Q: The target is kinesin light chain from Rotaria.

Target sequence: MGEYSKALSSYERSLEIQKIALPPNHPGFATSYHNIGLVYNNMGEYSKALSSYERSLEIQKIALPPNHPDLAASYNNIGSVYDDMGEYSKALPYYEKAQDIWKKALPTNHPHIALVKSNIDNVKKKM

Starting minibinder sequence: MSKEQRIERQAFLALLQTLREIYKKTGDEEIKEIAKEELKEFAEENGESLDTSELEELVDEIFQ

The two are predicted to dock like this:
């Protein structure tokens, strides 16, 4: 069995336990879905990665303020999936949303701001 | 260690952290038993065998 498959099994076990022990929309669910999305993206399972990230983002929007840096991380990662799929016109608005949030939440020289700027510039070139 | 092995280990550690957080919130000793089972299985998949005393010690340290 591959290491990605074992990783998914561990995160799904986490969700199973969380559903028994925690109320609906607890922030722990968002963390689990986000990590599942990362694994699926590394596997090239882009549709499943998007579904997982969107589930995570849904919970985060309930649990976090609108400019929380974790929201930006989720938007950047969704943008990255569309970017990897070659769907640049879909990727760009997600990266721009991540950039807007991080610029409000983080110091000007933060590495995340430089990263998302690079992602935006690269996507625009591919368009 | 490969990227895939690091991802697997990170996911396993996240599972243990989930169990720890629920134990701290609930005090449910069954959560410690689940953690012991998960540690035993993970160790066996990596060529190691942990006895009951070792598992209790590791879970107690992780859950402190």
């Amino acid at each position: 069995m591959g290491e990605y498959s074992k990783a998914l099994s561990s995160y799904e076990r986490s969700l199973e336990i969380q559903k028994i022990a925690l109320p609906p929309n607890h922030p722990g669910f968002a963390t689990s879905y986000h990590n599942i999305g990362l694994v699926y993206n590394n596997m090239g399972e882009y549709s499943k990665a998007l579904s997982s990230y969107e589930r995570s983002l849904e919970i985060q929007k309930i649990a976090l303020p609108p400019n929380h840096p974790d929201l930006a991380a989720s938007y950047n990662n969704i943008g990255s999936v569309y970017d990897d799929m070659g769907e640049y016109s879909k990727a760009l608005p997600y990266y721009e949303k991540a950039q807007d949030i991080w610029k409000k939440a983080l110091p000007t020289n933060h590495p995340h701001i430089a990263l998302v700027k690079s992602n935006i510039d690269n996507v625009k070139k591919k368009m | 260690m490969s990227k895939e092995q690091r991802i697997e280990r990170q996911a396993f550690l996240a599972l243990l952290q989930t169990l720890r957080e629920i134990y701290k919130k609930t005090g449910d000793e069954e959560i410690k038993e689940i953690a012991k089972e998960e540690l035993k299985e993970f160790a066996e998949e990596n060529g190691e065998s942990l006895d009951t005393s070792e598992l209790e010690e590791l879970v107690d340290e992780i859950f402190q």

A: Every structure described here, and every gain, loss or lack of change in binding, is computed rather than measured.

Q: The first round is T to I at binder position 18, where the threonine rests against the target's S14 and Q18. Does predicted binding rise?

A: No, it is predicted to fall, and the variant has no reliable placement on the target. A small hydroxyl-bearing side chain probably suits these polar neighbours better than a larger hydrocarbon. The starting design remains the current lead.

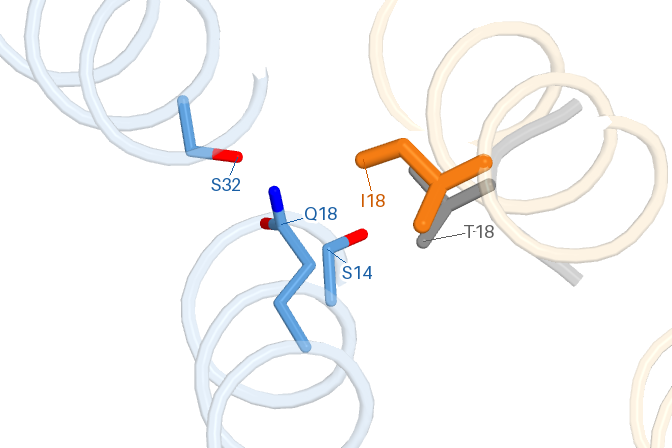
T to I at position 18, with the old side chain gray, the new one orange, and target residues S14, Q18 and S32 blue. Dashes in these pictures mark polar contacts in a single prediction; only those that persist from model to model count as bonds in the text.

Q: Next come A to T at position 14 and I to L at position 22. The alanine touches target Y11, and the isoleucine touches target I17 and A21. Is this variant expected to outperform the current lead?

A: No, they perform alike in the prediction, so neither replacement is kept. Binder T14 still meets Y11, while the new leucine only grazes I17 and A21. Binder T18 gains a hydrogen bond to target S14 and contact with I17, but loses Q18. These shifts may offset one another.

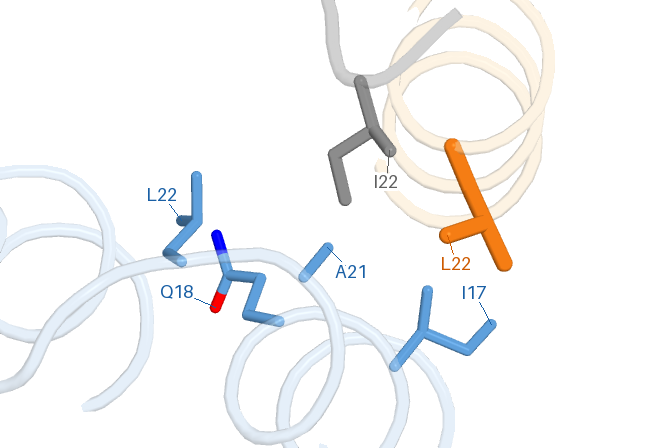
I to L at position 22, with target I17, Q18, A21 and L22.

Q: Binder Q5 lies against target E3. Is the design a worse binder after Q to A at position 5?

A: No, predicted binding is about the same, and Q5 stays. Alanine hardly reaches E3, which suggests that this contact contributes little.

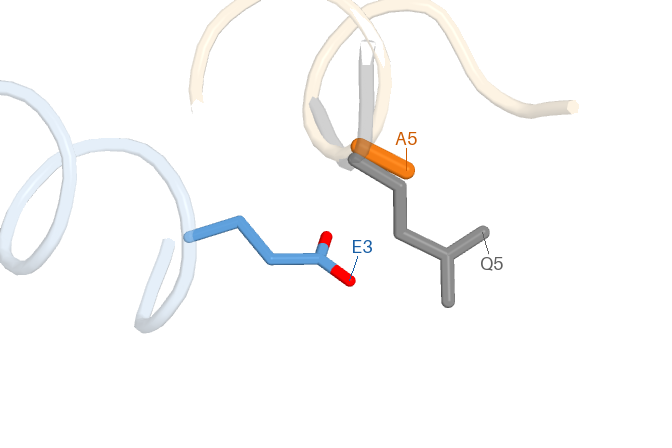
Q to A at position 5, beside target E3.

Q: E41, on the binder's second helix, has no lasting contact with the target. Does E to K at position 41 cost affinity?

A: No, it brings a large predicted gain and becomes the current lead. Lysine makes no lasting contact either, so direct contacts don't explain the result. Reversing a charge on this acidic binder might improve longer-range electrostatics or stabilize its glutamate-rich helix.

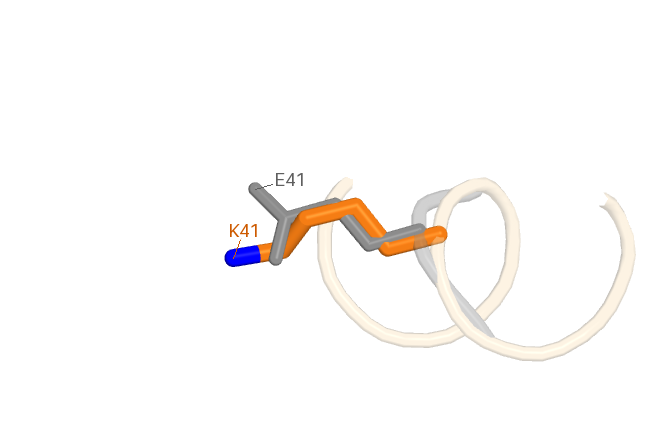
E to K at position 41, with no target residue near enough to show.

Q: Binder A11 sits against target A7 and Y11, and binder L15 against target S10, R13 and S14. Do A to F at position 11 and L to T at position 15 tighten or loosen the modelled complex?

A: They loosen it greatly and are dropped. No dependable bound arrangement emerges. Phenylalanine may be too large for alanine's space, and threonine may give up leucine's packing, but their effects can't be separated.

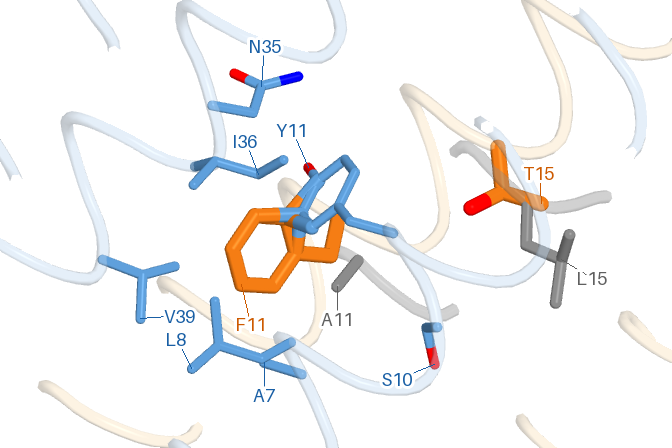
A to F at position 11 and L to T at position 15, with target residues including A7, S10 and Y11.

Q: What does E to R at position 30 do to the interaction? This second-helix glutamate has no regular partner on the target.

A: Nothing notable; the predicted interaction holds, and E30 stays. Arginine finds no partner either. Adding positive charge apparently doesn't help everywhere on this helix.

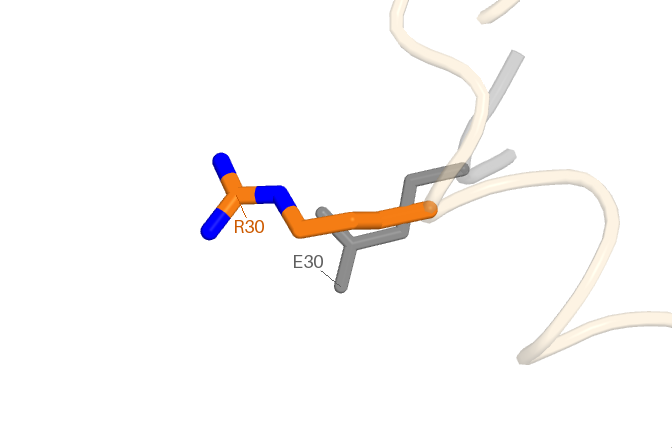
E to R at position 30, with no target residue close enough to draw.

Q: Binder E8 touches target E3 and K6, with its negative charge close to that of E3. Does binding rise after E to A at position 8?

A: Yes, predicted binding rises sharply, and A8 joins K41 in the current lead. Alanine still touches E3. The likely benefit is that it removes repulsion between two carboxylates while fitting a close approach between helices.

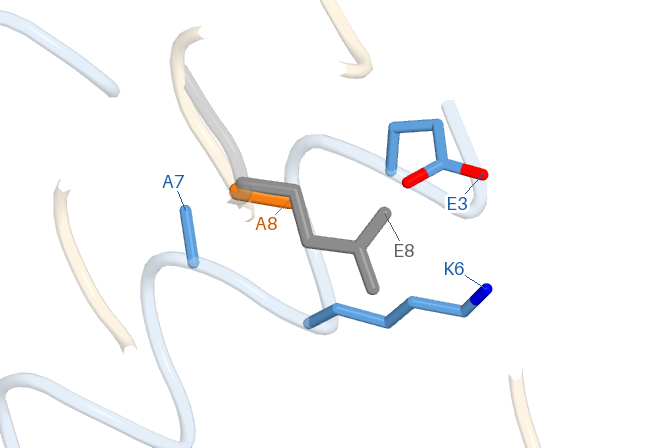
E to A at position 8, with target E3, K6 and A7.

Q: Now take E to R at position 37 with E to F at position 45. Binder E37 has no persistent target contact, while E45 leans on target K6. Does this variant outperform the current lead?

A: No, it is predicted to underperform badly, so both glutamates stay. F45 still touches K6, but R37 puts a positive charge near target R13. That repulsion is a plausible cause, as is losing an acid beside K6; neither is isolated.

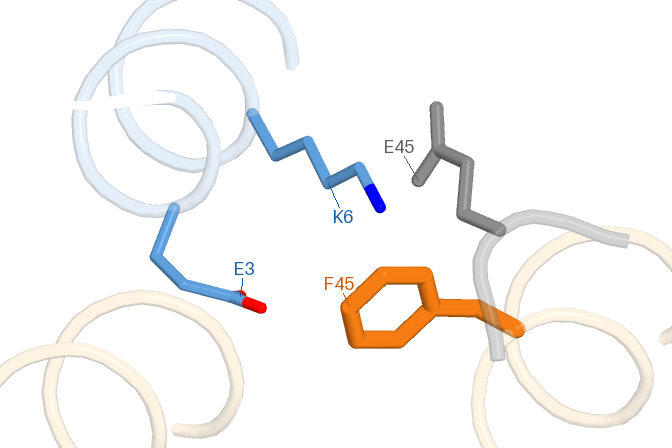
E to F at position 45, with target E3 and K6.

Q: Is binding worse with Q to A at position 5 plus E to R at position 33? Binder Q5 touches target E3, and E33 has no consistent target contact.

A: No, computed binding is about the same, and the pair is left behind. A5 again only brushes E3, and R33 engages nothing steadily. Neither original side chain seems important to the interface.

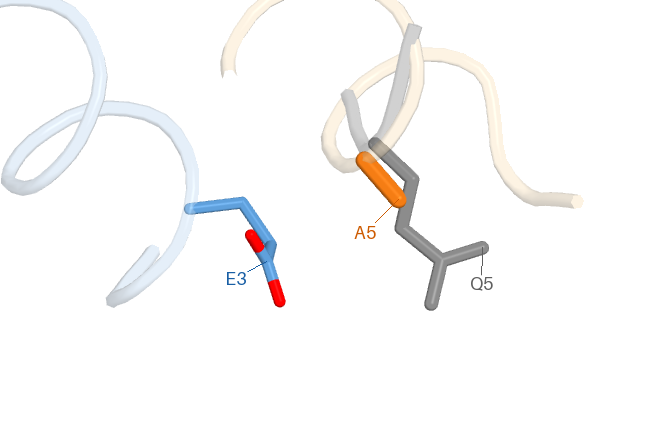
Q to A at position 5, next to target E3.

Q: Binder A8 rests on target E3. Does the design lose affinity with A to V at position 8?

A: Yes, much of its predicted affinity is lost, so alanine stays. Valine touches both E3 and K6 on the target, while binder Q5 loses contact with E3. Its branched side chain may wedge the helices apart, and it also favors a helix less than alanine does. Being uncharged is apparently not enough here.

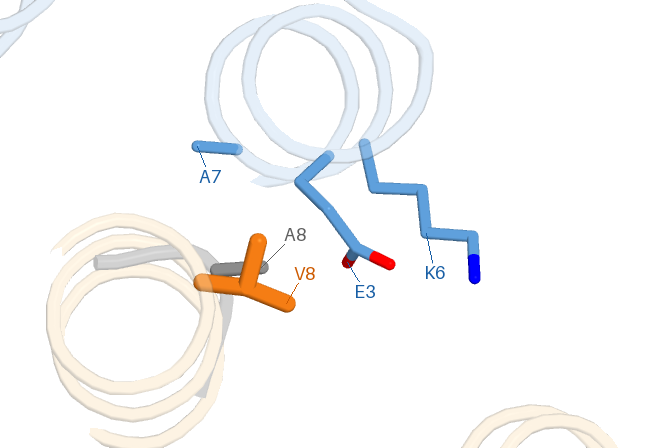
A to V at position 8, with target E3, K6 and A7.

Q: Binder Q10 only skims target Y11. Does Q to L at position 10 tighten or loosen the modelled complex?

A: It loosens it and is not kept. Leucine skims Y11 just as lightly, so the contacts offer no explanation. A hydrophobic group may simply be left exposed at the rim.

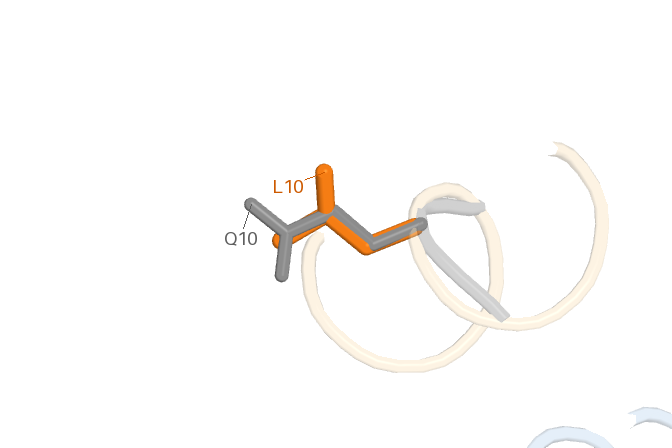
Q to L at position 10, with no target residue within drawing range.

Q: What does A to L at position 14 do to the interaction, given that the alanine lies against target Y11?

A: It loosens the predicted interaction, and A14 stays. Leucine still contacts Y11. Since threonine is tolerated here in an earlier pair, the site may accept a little extra bulk but not this much.

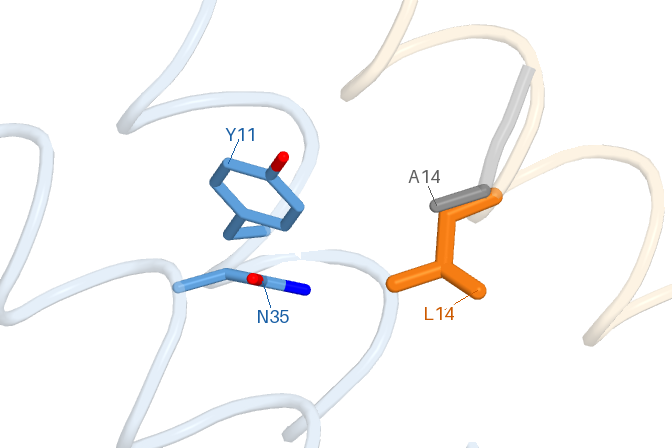
A to L at position 14, with target Y11 and N35.

Q: This round repeats E to R at position 30, now with binder A8 in place. E30 still lacks a stable target contact. Does binding rise?

A: No, it stays flat in the prediction, and the current lead stands. R30 again has no steady partner, consistent with a position outside the interface.

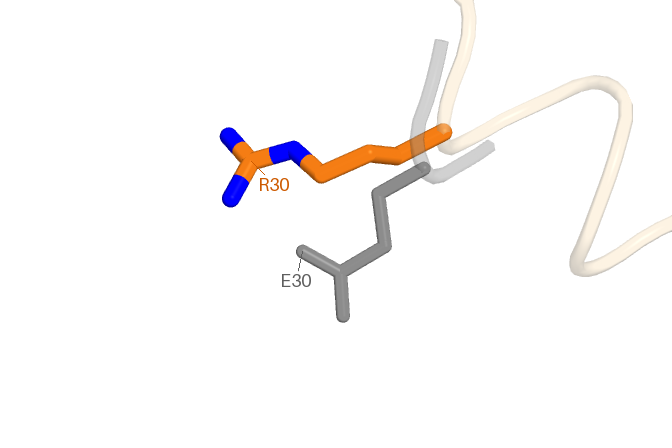
E to R at position 30, with no target residue near enough to appear.

Q: Binder I22 contacts target I17 and A21, while binder I34 lightly touches target R13 and I17. Does I to Q at position 22 with I to V at position 34 outperform the current lead?

A: No, it underperforms by a wide predicted margin and is discarded. Its position on the target is uncertain. Polar glutamine probably suits the hydrophobic patch less than isoleucine or leucine does, though shortening residue 34 may also contribute.

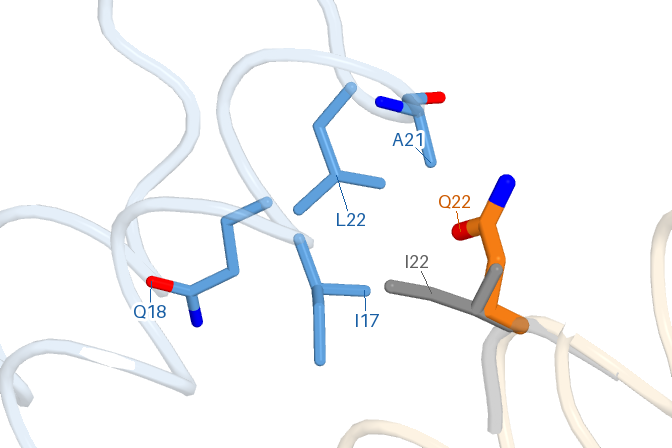
I to Q at position 22, overlaid on the earlier design's pose, with target I17, Q18, A21 and L22.

Q: Binder E4 lies against target E3 and Y4, and binder E38 forms a salt bridge with target R13. Is binding worse after E to D at position 4 and E to R at position 38?

A: Yes, predicted binding is far worse, and neither is kept. There is no trustworthy docked structure to inspect. Arginine would turn attraction to R13 into repulsion, and the shorter aspartate may pack less well, so either could be responsible.

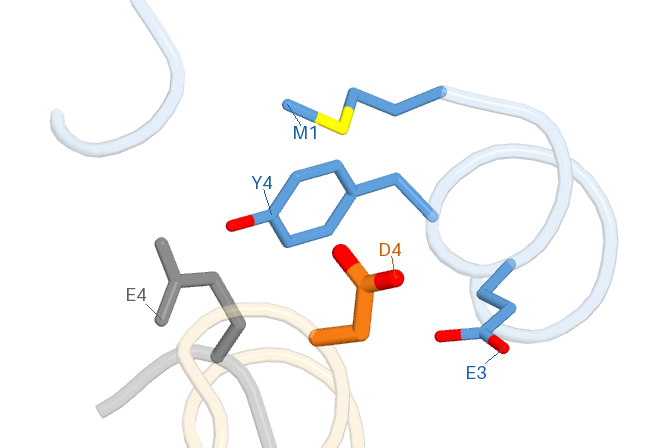
E to D at position 4, with target M1, E3 and Y4.

Q: Binder L15 nestles among target S10, R13 and S14. Is affinity lost with L to F at position 15?

A: Yes, the computed loss is large, so leucine stays. Phenylalanine keeps R13 and S14 but trades S10 for target I17. The rigid ring probably fits this spot less well than the smaller, more flexible leucine.

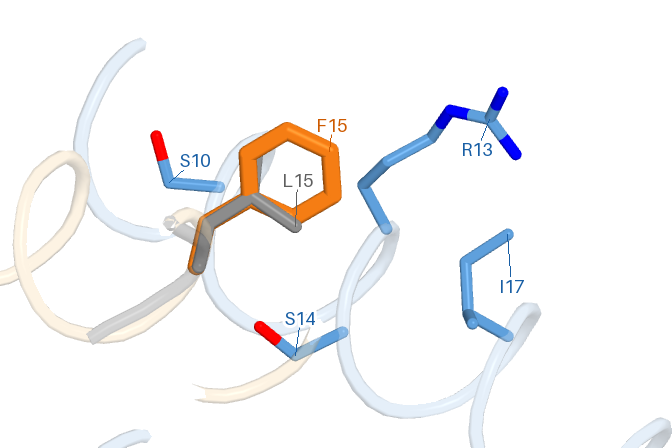
L to F at position 15, with target S10, R13, S14 and I17.

Q: Binder L19 touches target I17, while T52, on the third helix, has no sustained target contact. Do L to A at position 19 and T to D at position 52 tighten or loosen the modelled complex?

A: They tighten it, and both enter the current lead. A19 scarcely reaches I17, and D52 has no steady partner. Elsewhere, binder I22 gains contact with target L22, binder K25 with target A21, and binder I34 with target R13. Trimming residue 19 may let its neighbours settle closer, although a contribution from D52 can't be excluded.

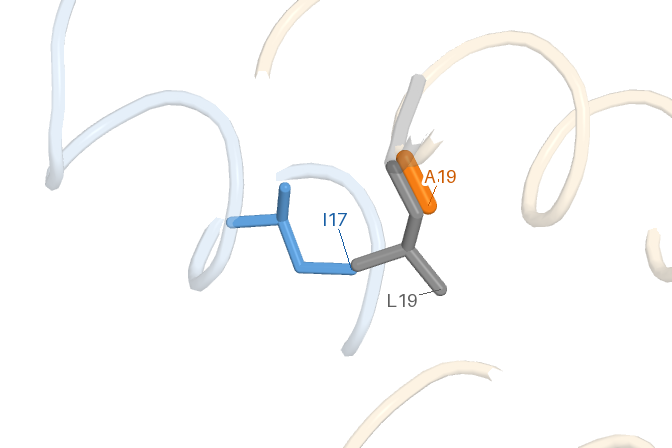
L to A at position 19, beside target I17.

Q: What do E to F at position 4 and E to W at position 38 do to the interaction? Binder E4 touches target E3 and Y4, and binder E38 both rests against target R13 and pairs with its charge.

A: They loosen the predicted interaction severely and are dropped. The variant can't be placed with confidence. Tryptophan cannot supply the salt bridge, and either ring might crowd the interface.

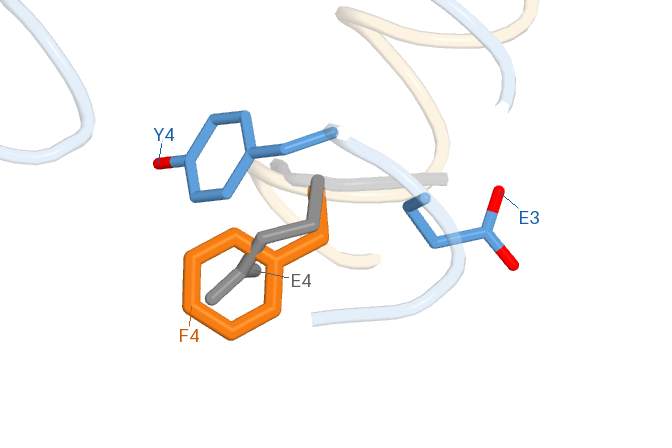
E to F at position 4, with target E3 and Y4.

Q: Binder K3 makes a hydrogen bond to target N42. Does binding rise after K to Q at position 3?

A: No, predicted binding stays flat, and K3 remains. Glutamine only grazes N42. Binder E45 gains a salt bridge with target K6, while binder E38 loses its packing against target R13. The hydrogen bond may be dispensable, or the new bridge may compensate.

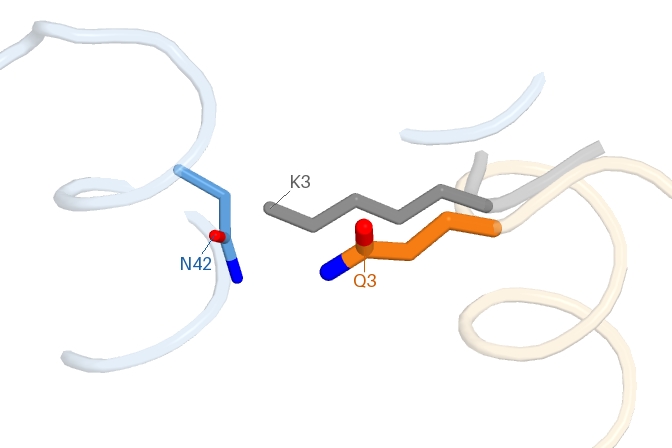
K to Q at position 3, beside target N42.

Q: Which design is best overall?

A: It combines E to A at position 8, L to A at position 19, E to K at position 41 and T to D at position 52. It is predicted to bind far better than the start, with a confidently modelled interface.

Final sequence: MSKEQRIARQAFLALLQTAREIYKKTGDEEIKEIAKEELKKFAEENGESLDDSELEELVDEIFQ

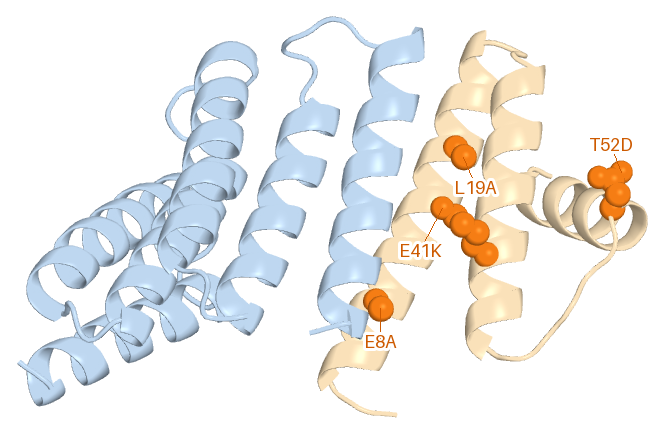
The whole final complex, with the target pale blue, the binder pale orange and side chains that differ from the start as orange spheres.

Q: What does this target want from a binder?

A: The predictions favor a closely fitting first helix, with alanine at position 8 beside target E3 and small residues at 14 and probably 11 near target Y11. They favor leucine at 15 against target S10, R13 and S14, and threonine at 18 beside target S14 and Q18. Paired replacements suggest an aliphatic residue at 22 for the target's I17, A21 and L22 patch, and alanine at 19 together with aspartate at 52.

On the second helix, they favor keeping I34 against target R13 and I17, glutamates at 37 and 38, which both bridge to R13 in the final model, and glutamate at 45 beside target K6, though none of these is varied alone. Lysine at 41 is strongly favored despite lacking a steady contact.

The predictions argue against like charges near target E3 and probably R13, bulkier side chains at binder positions 8, 14 and 15, and hydrophobic replacements for the polar residues at 10 and 18.